# Mutating a minibinder against a gamma-glutamylcyclotransferase family protein

The surface this binder covers is a patch of helices and loops, with hydrophobic side chains in the middle and charged ones close by. It belongs to a gamma-glutamylcyclotransferase family protein from Nocardiopsis rhodophaea, and its partner is a helical minibinder of 66 residues. Nothing here is measured in a lab: both structures and binding effects are computational predictions.

Target sequence: MVLPPPRGGGASIDVARGPKAGDALFSYGTLMFPEIRIALLGRTVRCRPAAVCGWRAAALKGRPYPGLVAAADATTEGVVILGLSGLDWKTIDRFEGPEYLCRLLDLAGGGTAWAYLWLDPSVVCDDNWDPRRFGRDTLRTYLTAWYEQ

Starting binder sequence: LEKLKRHIKVYVDAKGNEAAQREAFPKVNFALLQELEKRGIVNSIEDRDRISIELQEYLERLVAAN

In silico complex, binder last:
């Protein structure tokens, strides 16, 4: 599945072009971890296993988090996150930040979900991001100051 | 364990205050998952997610009984 172009039609970027309340999010990275989702949203949300074909979750040079980039022969497994309000989407979008582009993707097995795609190829590694390594080595340090204070 | 108990009390005492519960729940969840990870009980992201859901359900029952 080919990524749609960023923004059509000039200044018409509005809620109609982006995710809305109730739209699904496909997460392949740090938001797969409930500690991070719950820190952002203040509650649990329903998730289901999912995958996207034609994409890989790449390691990024100098960053502990991944980026989803096109890879014709790859399939990336993750989760679909459901039950997100409009405020939740704003919170997630702010958390992801400007280095990502939010686009609607087809899921393996049917349906669609929004995903955050990585824009800058110059920092994309040949290796894929390993969620087990992140969970073991980085997650606790990343969140400790947030919860232990 | 003491920290976990304190965070649970904060959550329960916030009955009727959704904003305060949303602030407290992440602390309960993180404390529980850290403890289970230290004990080798939690291994996968799927297990962590399931445990977080069960925790929220448990806390809601605890609040309702209180």
């Amino acid at each position: 599945m080919v990524l749609p172009p960023p923004r059509g039609g000039g200044a018409s970027i509005d809620v109609a072009r982006g995710p809305k309340a109730g739209d699904a999010l496909f997460s392949y990275g740090t938001l797969m971890f409930p500690e991070i989702r719950i820190a952002l949203l203040g509650r649990t949300v329903r998730c289901r296993p999912a995958a996207v074909c034609g994409w890989r979750a790449a390691a990024l040079k100098g960053r502990p988090y991944p980026g989803l980039v096109a890879a014709a022969d790859a399939t990336t497994e993750g989760v679909v996150i459901l039950g997100l309000s409009g405020l939740d989407w704003k919170t997630i979008d702010r958390f992801e930040g400007p280095e990502y582009l939010c686009r609607l993707l087809d899921l393996a097995g049917g349906g669609t979900a929004w995903a955050y795609l990585w824009l800058d190829p110059s920092v994309v590694c040949d290796d894929n991001w390993d969620p087990r390594r992140f969970g073991r080595d980085t997650l606790r340090t990343y969140l400790t100051a947030w919860y232990e204070q | 364990l003491e920290k976990l108990k304190r965070h649970i009390k904060v959550y329960v005492d916030a009955k009727g205050n959704e904003a305060a519960q949303r602030e407290a729940f992440p602390k309960v969840n993180f404390a529980l998952l850290q403890e289970l990870e230290k004990r080798g009980i939690v291994n996968s992201i799927e297990d962590r997610d399931r445990i977080s859901i069960e925790l929220q359900e448990y806390l809601e029952r605890l609040v309702a009984a209180n």

Each round makes one mutation in the working design, meaning the best binder so far, and compares the result with it.

## Round 1: Aspartate 49 to tryptophan

Q: Asp49, on the binder's third helix, forms a salt bridge with target Arg37. What happens when it becomes tryptophan?

A: This is a large predicted loss, so aspartate stays. Tryptophan gives up the bridge and lies against target Pro34, Arg37, Ile38 and Thr44. Despite these contacts, its double ring is probably too bulky for the site.

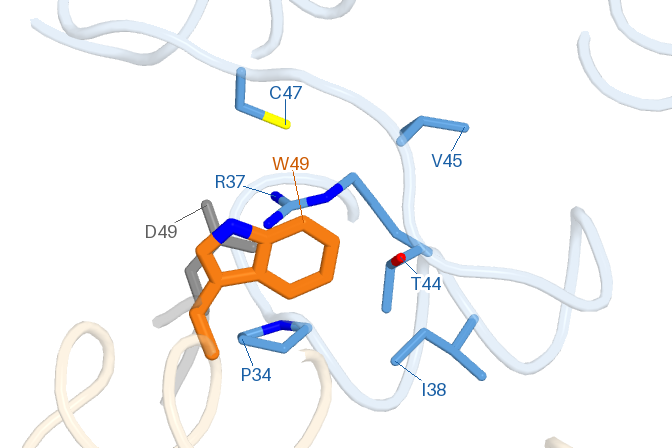
Aspartate 49 (gray) to tryptophan (orange), with target residues including Pro34, Arg37, Ile38 and Thr44 in blue. Only one of the repeated predictions is pictured each time, with dashes for its possible hydrogen bonds; some don't hold up in repeat predictions, and the text doesn't count them.

## Round 2: Lysine 3 to histidine

Q: On the binder's first helix, Lys3 pairs with the opposite charge of target Glu148. How does histidine compare?

A: It is predicted to be harmless, but offers no gain and is not kept. His3 has no stable target contact, while binder Gln34 settles against target Arg140. The salt bridge appears dispensable.

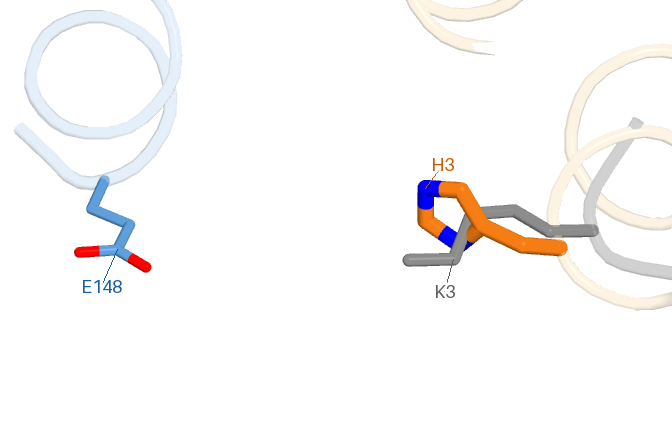
Lysine 3 to histidine, with target Glu148.

## Round 3: Aspartate 49 to arginine

Q: What if binder Asp49, the partner of target Arg37, becomes arginine?

A: The mutation is expected to hurt badly and is dropped. Arg49 rests on target Pro34 without the bridge, and several other contacts rearrange. A long, positive side chain beside target Arg37 likely brings both crowding and repulsion.

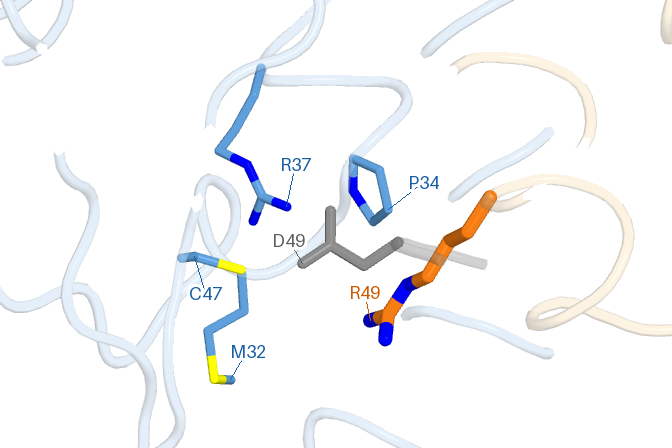
Aspartate 49 to arginine, near target Pro34 and Arg37.

## Round 4: Proline 26 to tyrosine

Q: Pro26, on the binder's second helix, sits against target Ile38, Ala39, Gly42 and Tyr147. How does tyrosine fare here?

A: It is inferior by the score, so proline remains. Tyr26 hydrogen-bonds to the backbone of target Trp146 but leaves Gly42 and Tyr147. The ring may need more room than this close approach allows.

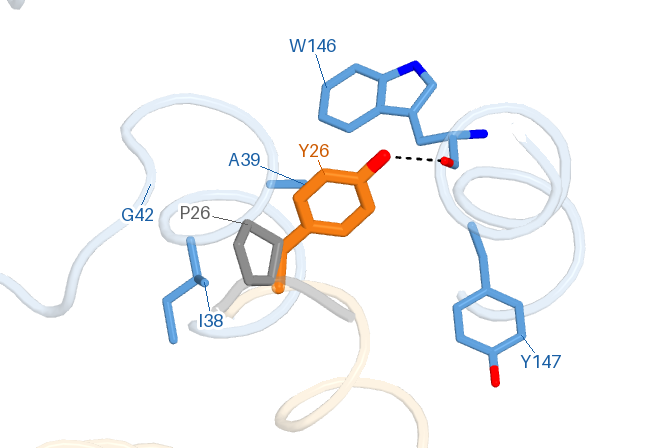
Proline 26 to tyrosine, with target Ile38, Ala39, Gly42, Trp146 and Tyr147.

## Round 5: Glutamate 46 to lysine

Q: Glu46, on the binder's third helix, makes no lasting contact with the target. What does reversing its charge with lysine do?

A: The prediction hardly moves, and the working design stands. Lysine does not engage the target either, which probably explains the indifference.

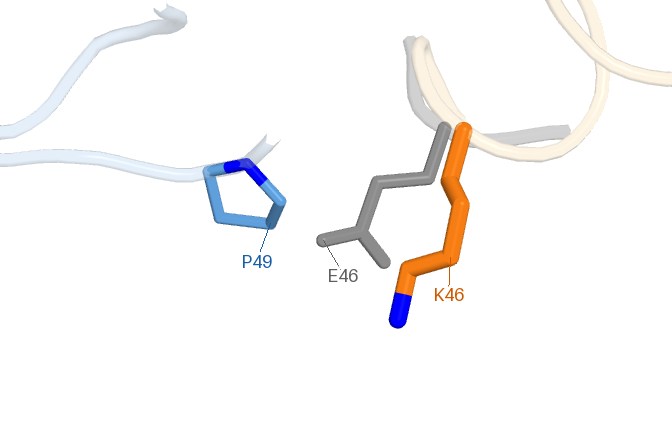
Glutamate 46 to lysine, with target Pro49.

## Round 6: Asparagine 29 to methionine

Q: Asn29, on the binder's second helix, touches target Ile38. What comes of putting methionine there?

A: The swap is predicted to be harmful and is discarded. Met29 still touches only Ile38. Binder Arg22 gains a hydrogen bond to the backbone of target Leu41, while binder Phe30 loses target Thr144. Perhaps the flexible chain reaches too little new surface to repay being held still.

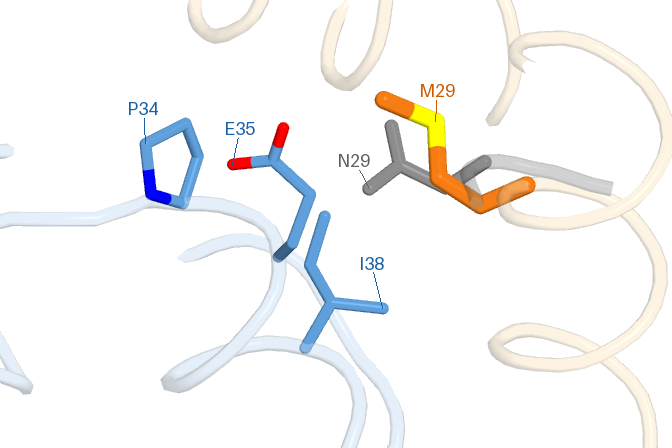
Asparagine 29 to methionine, beside target Pro34, Glu35 and Ile38.

## Round 7: Arginine 22 to leucine

Q: Arg22, on the binder's second helix, leans on target Gly42, close to the likewise positive Arg43. Does leucine change the picture?

A: There is no clear predicted gain or loss, so arginine stays. Leucine keeps the Gly42 contact, and binder Phe30 and Gln34 reach target Arg140. The neighboring positive charges apparently cost little.

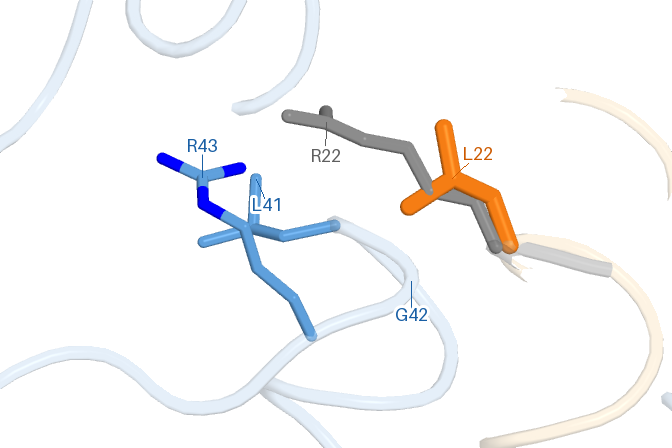
Arginine 22 to leucine, with target Leu41, Gly42 and Arg43.

## Round 8: Isoleucine 53 to glutamine

Q: Ile53, on the binder's third helix, rests against target Thr44. How does polar glutamine do in its place?

A: The two are about level by the score, and isoleucine is retained. Glutamine keeps the contact and adds a hydrogen bond to Thr44, which may merely replace one to water.

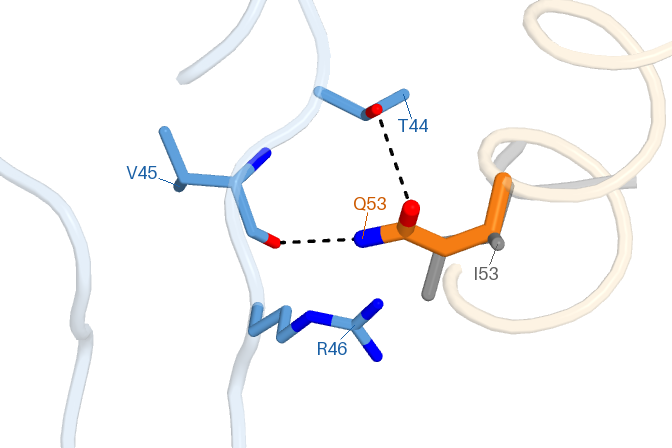
Isoleucine 53 to glutamine, near target Thr44, Val45 and Arg46.

## Round 9: Isoleucine 45 to phenylalanine

Q: Ile45, also on the binder's third helix, meets the ring of target Phe33. What if it becomes phenylalanine too?

A: The result is far inferior by the score and is set aside. Phe45 touches target Met32, Phe33 and Pro34, and binder Arg22 gains a salt bridge with target Asp88. These added contacts do not explain the loss, though the rigid ring may fit awkwardly.

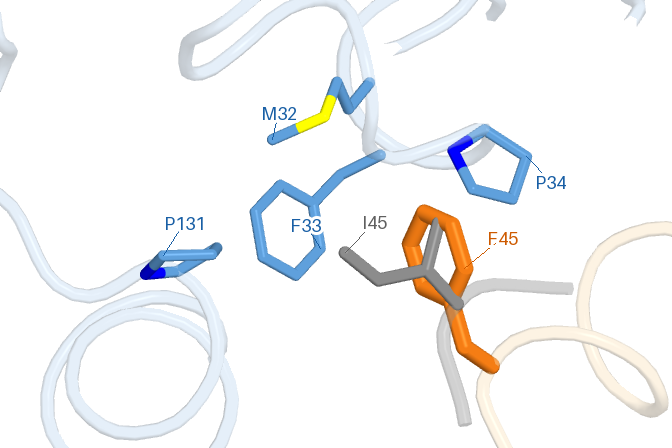
Isoleucine 45 to phenylalanine, with target Met32, Phe33 and Pro34.

## Round 10: Proline 26 to isoleucine

Q: Binder Pro26 contacts target Ile38, Ala39, Gly42 and Tyr147. What is the effect of isoleucine?

A: It is expected to hurt and is not adopted. Isoleucine keeps the same neighbors, while binder Arg48 gains target Phe33 and binder Phe30 loses target Thr144. Its branched bulk plausibly nudges the helix out of place.

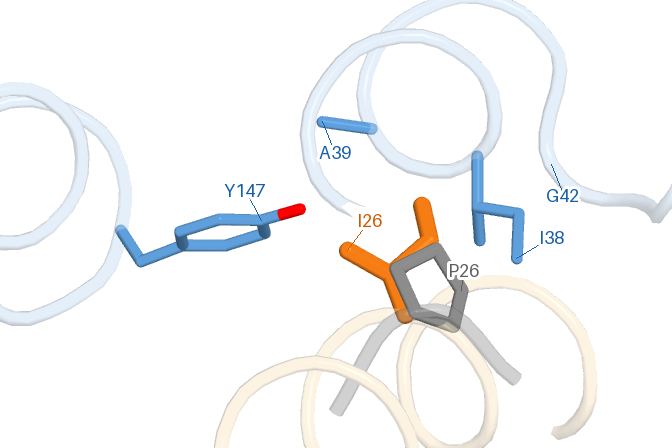
Proline 26 to isoleucine, among target Ile38, Ala39, Gly42 and Tyr147.

## Round 11: Glutamine 34 to methionine

Q: Gln34, on the binder's second helix, only grazes target Arg140, Thr144 and Glu148. Does methionine make a difference?

A: It is predicted to be neutral, so glutamine stays. Met34 lies against Arg140, a contact that seems too peripheral to matter much.

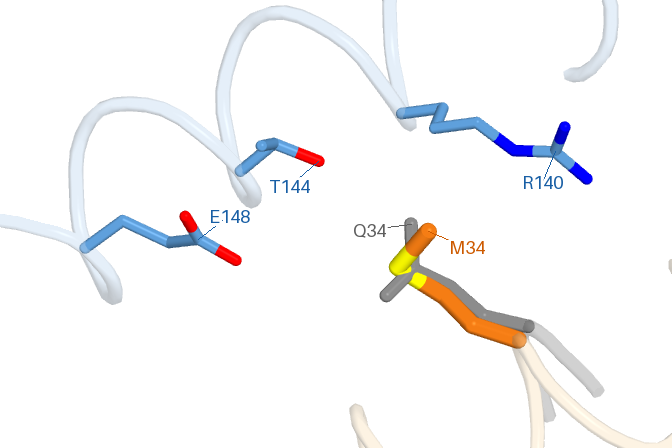
Glutamine 34 to methionine, with target Arg140, Thr144 and Glu148.

## Round 12: Proline 26 to alanine

Q: What happens when alanine replaces binder Pro26 against target Ile38, Ala39, Gly42 and Tyr147?

A: This is a predicted gain, and Ala26 joins the working design. Alanine touches just Ile38 and Tyr147, while binder Phe30 picks up target Glu35 and Arg140. Since tyrosine and isoleucine also remove proline yet fare worse, small size is the likely advantage, letting the helix settle against the target.

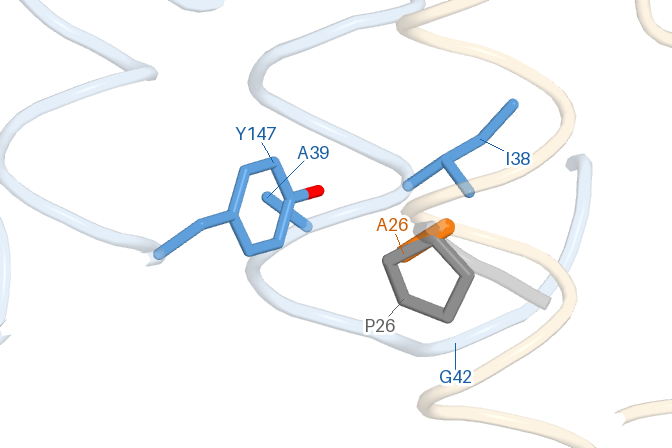
Proline 26 to alanine, among target Ile38, Ala39, Gly42 and Tyr147.

## Round 13: Aspartate 49 to glutamate

Q: Binder Asp49 still pairs with target Arg37. How does glutamate, one carbon longer, compare?

A: The change is predicted to be harmless, without a benefit that would carry it forward. The salt bridge survives, though binder Phe30 loses target Glu35. The site seems to accommodate a slightly longer acid.

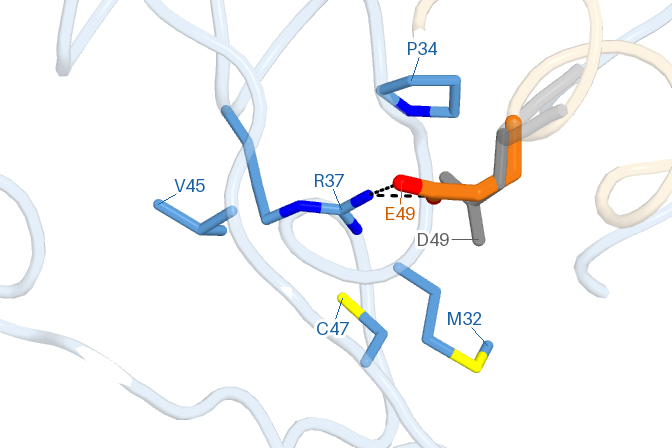
Aspartate 49 to glutamate, near target Pro34 and Arg37.

## Round 14: Glutamine 56 to tyrosine

Q: Gln56, on the binder's third helix, lies against target Thr44 and hydrogen-bonds to both its backbone and side chain. What does tyrosine do here?

A: It brings a predicted loss, and glutamine stays. Tyr56 finds no steady partner, although binder Ser52 now touches target Pro34. Losing the amide's hydrogen bonds is the probable cause.

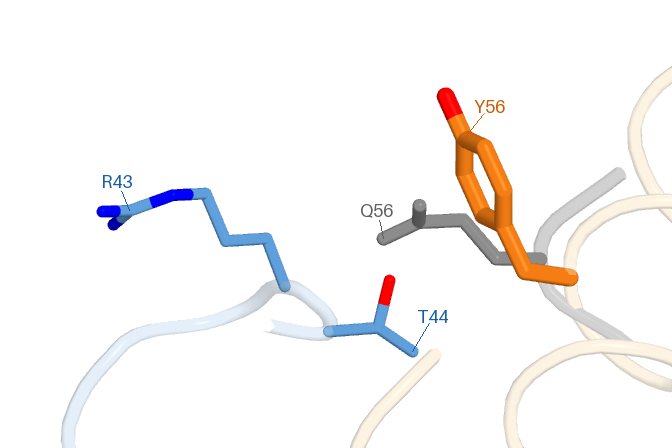
Glutamine 56 to tyrosine, with target Arg43 and Thr44.

## Round 15: Aspartate 49 to serine

Q: What if small, uncharged serine replaces binder Asp49, which bridges to target Arg37?

A: The designs are roughly equal by the score, so aspartate remains. Serine touches target Pro34 without a salt bridge, and binder Phe30 loses target Glu35 and Arg140. The bridge thus looks optional, suggesting that tryptophan and arginine suffer mainly from what they add, particularly bulk.

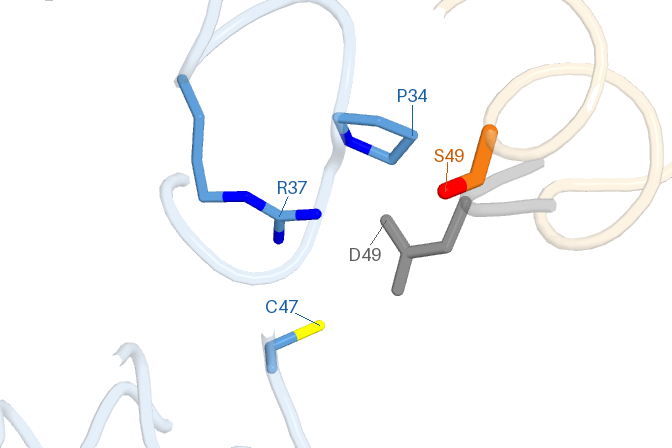
Aspartate 49 to serine, near target Pro34, Arg37 and Cys47.

## Round 16: Glutamine 34 to methionine

Q: With Ala26 in the working design, binder Gln34 rests on target Arg140. How does methionine fare in this setting?

A: Again it is expected neither to help nor to hurt, and is left out. Met34 keeps the contact, and binder Glu37 forms a salt bridge with Arg140 as binder Phe30 lets go of it. These changes may offset one another.

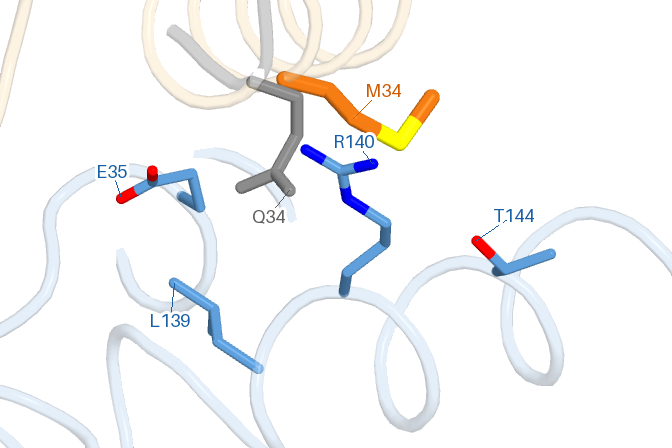
Glutamine 34 to methionine, with target Glu35, Leu139, Arg140 and Thr144.

## Round 17: Asparagine 29 to tyrosine

Q: Binder Asn29 contacts target Ile38. What follows when it becomes tyrosine?

A: The mutation is predicted to be helpful and enters the working design. Tyr29 spans target Glu35 and Ile38, and the binder shifts on the target. Binder Lys3 and Arg22 gain hydrogen bonds to the backbones of target Gln149 and Leu41, respectively, while binder Lys27, Phe30 and Leu33 give up earlier contacts. A broad, rigid ring may cover this surface better than methionine does, though the shift itself could contribute.

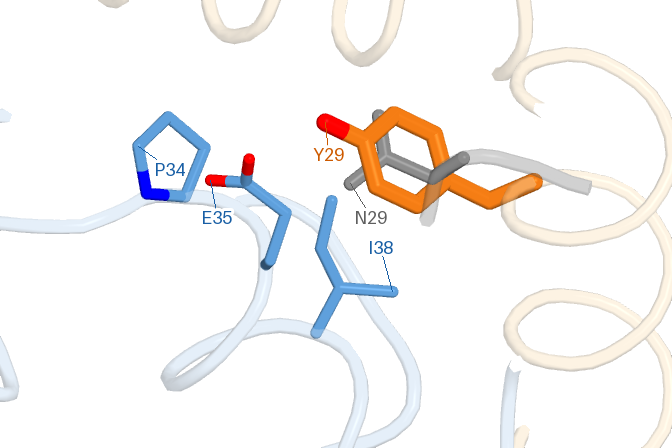
Asparagine 29 to tyrosine, beside target Pro34, Glu35 and Ile38.

## What this target wants from a binder

The best design overall combines proline 26 to alanine with asparagine 29 to tyrosine, and it is far superior to the start by the score.

Final binder sequence: LEKLKRHIKVYVDAKGNEAAQREAFAKVYFALLQELEKRGIVNSIEDRDRISIELQEYLERLVAAN

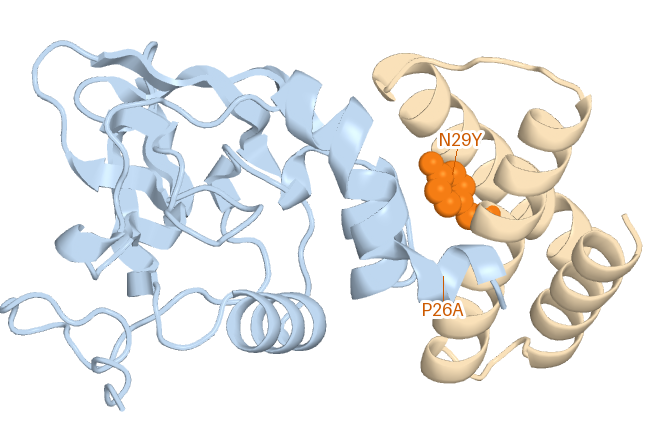
The final complex, with the target in pale blue, the binder in pale orange and the mutated side chains Ala26 and Tyr29 as orange spheres.

In the confidently modelled final interface, the binder's second helix supplies the core. Its Phe25, Ala26 and Tyr29 surround target Ile38, while its Phe30 reaches target Ala39, Leu143, Trp146 and Tyr147. From the third helix, Ile45 meets target Phe33 and Pro34, Arg48 and Asp49 pair with target Glu35 and Arg37, and Gln56 hydrogen-bonds to target Thr44. Binder Phe25, Phe30 and Arg48 are never mutated, so their importance is inferred from contacts alone.

On the binder, the predictions favor a small side chain at 26, tyrosine over asparagine or methionine at 29, isoleucine over phenylalanine at 45, and hydrogen-bonding glutamine at 56. Position 49 accepts either acid or serine, and the mutations tried at 3, 22, 34, 46 and 53 make little difference.

The predictions argue against larger residues at 26, 45 and 56, and against tryptophan or arginine at 49. Extra contacts alone are a poor guide here: the favored side chains appear to be those whose size and shape suit the space available.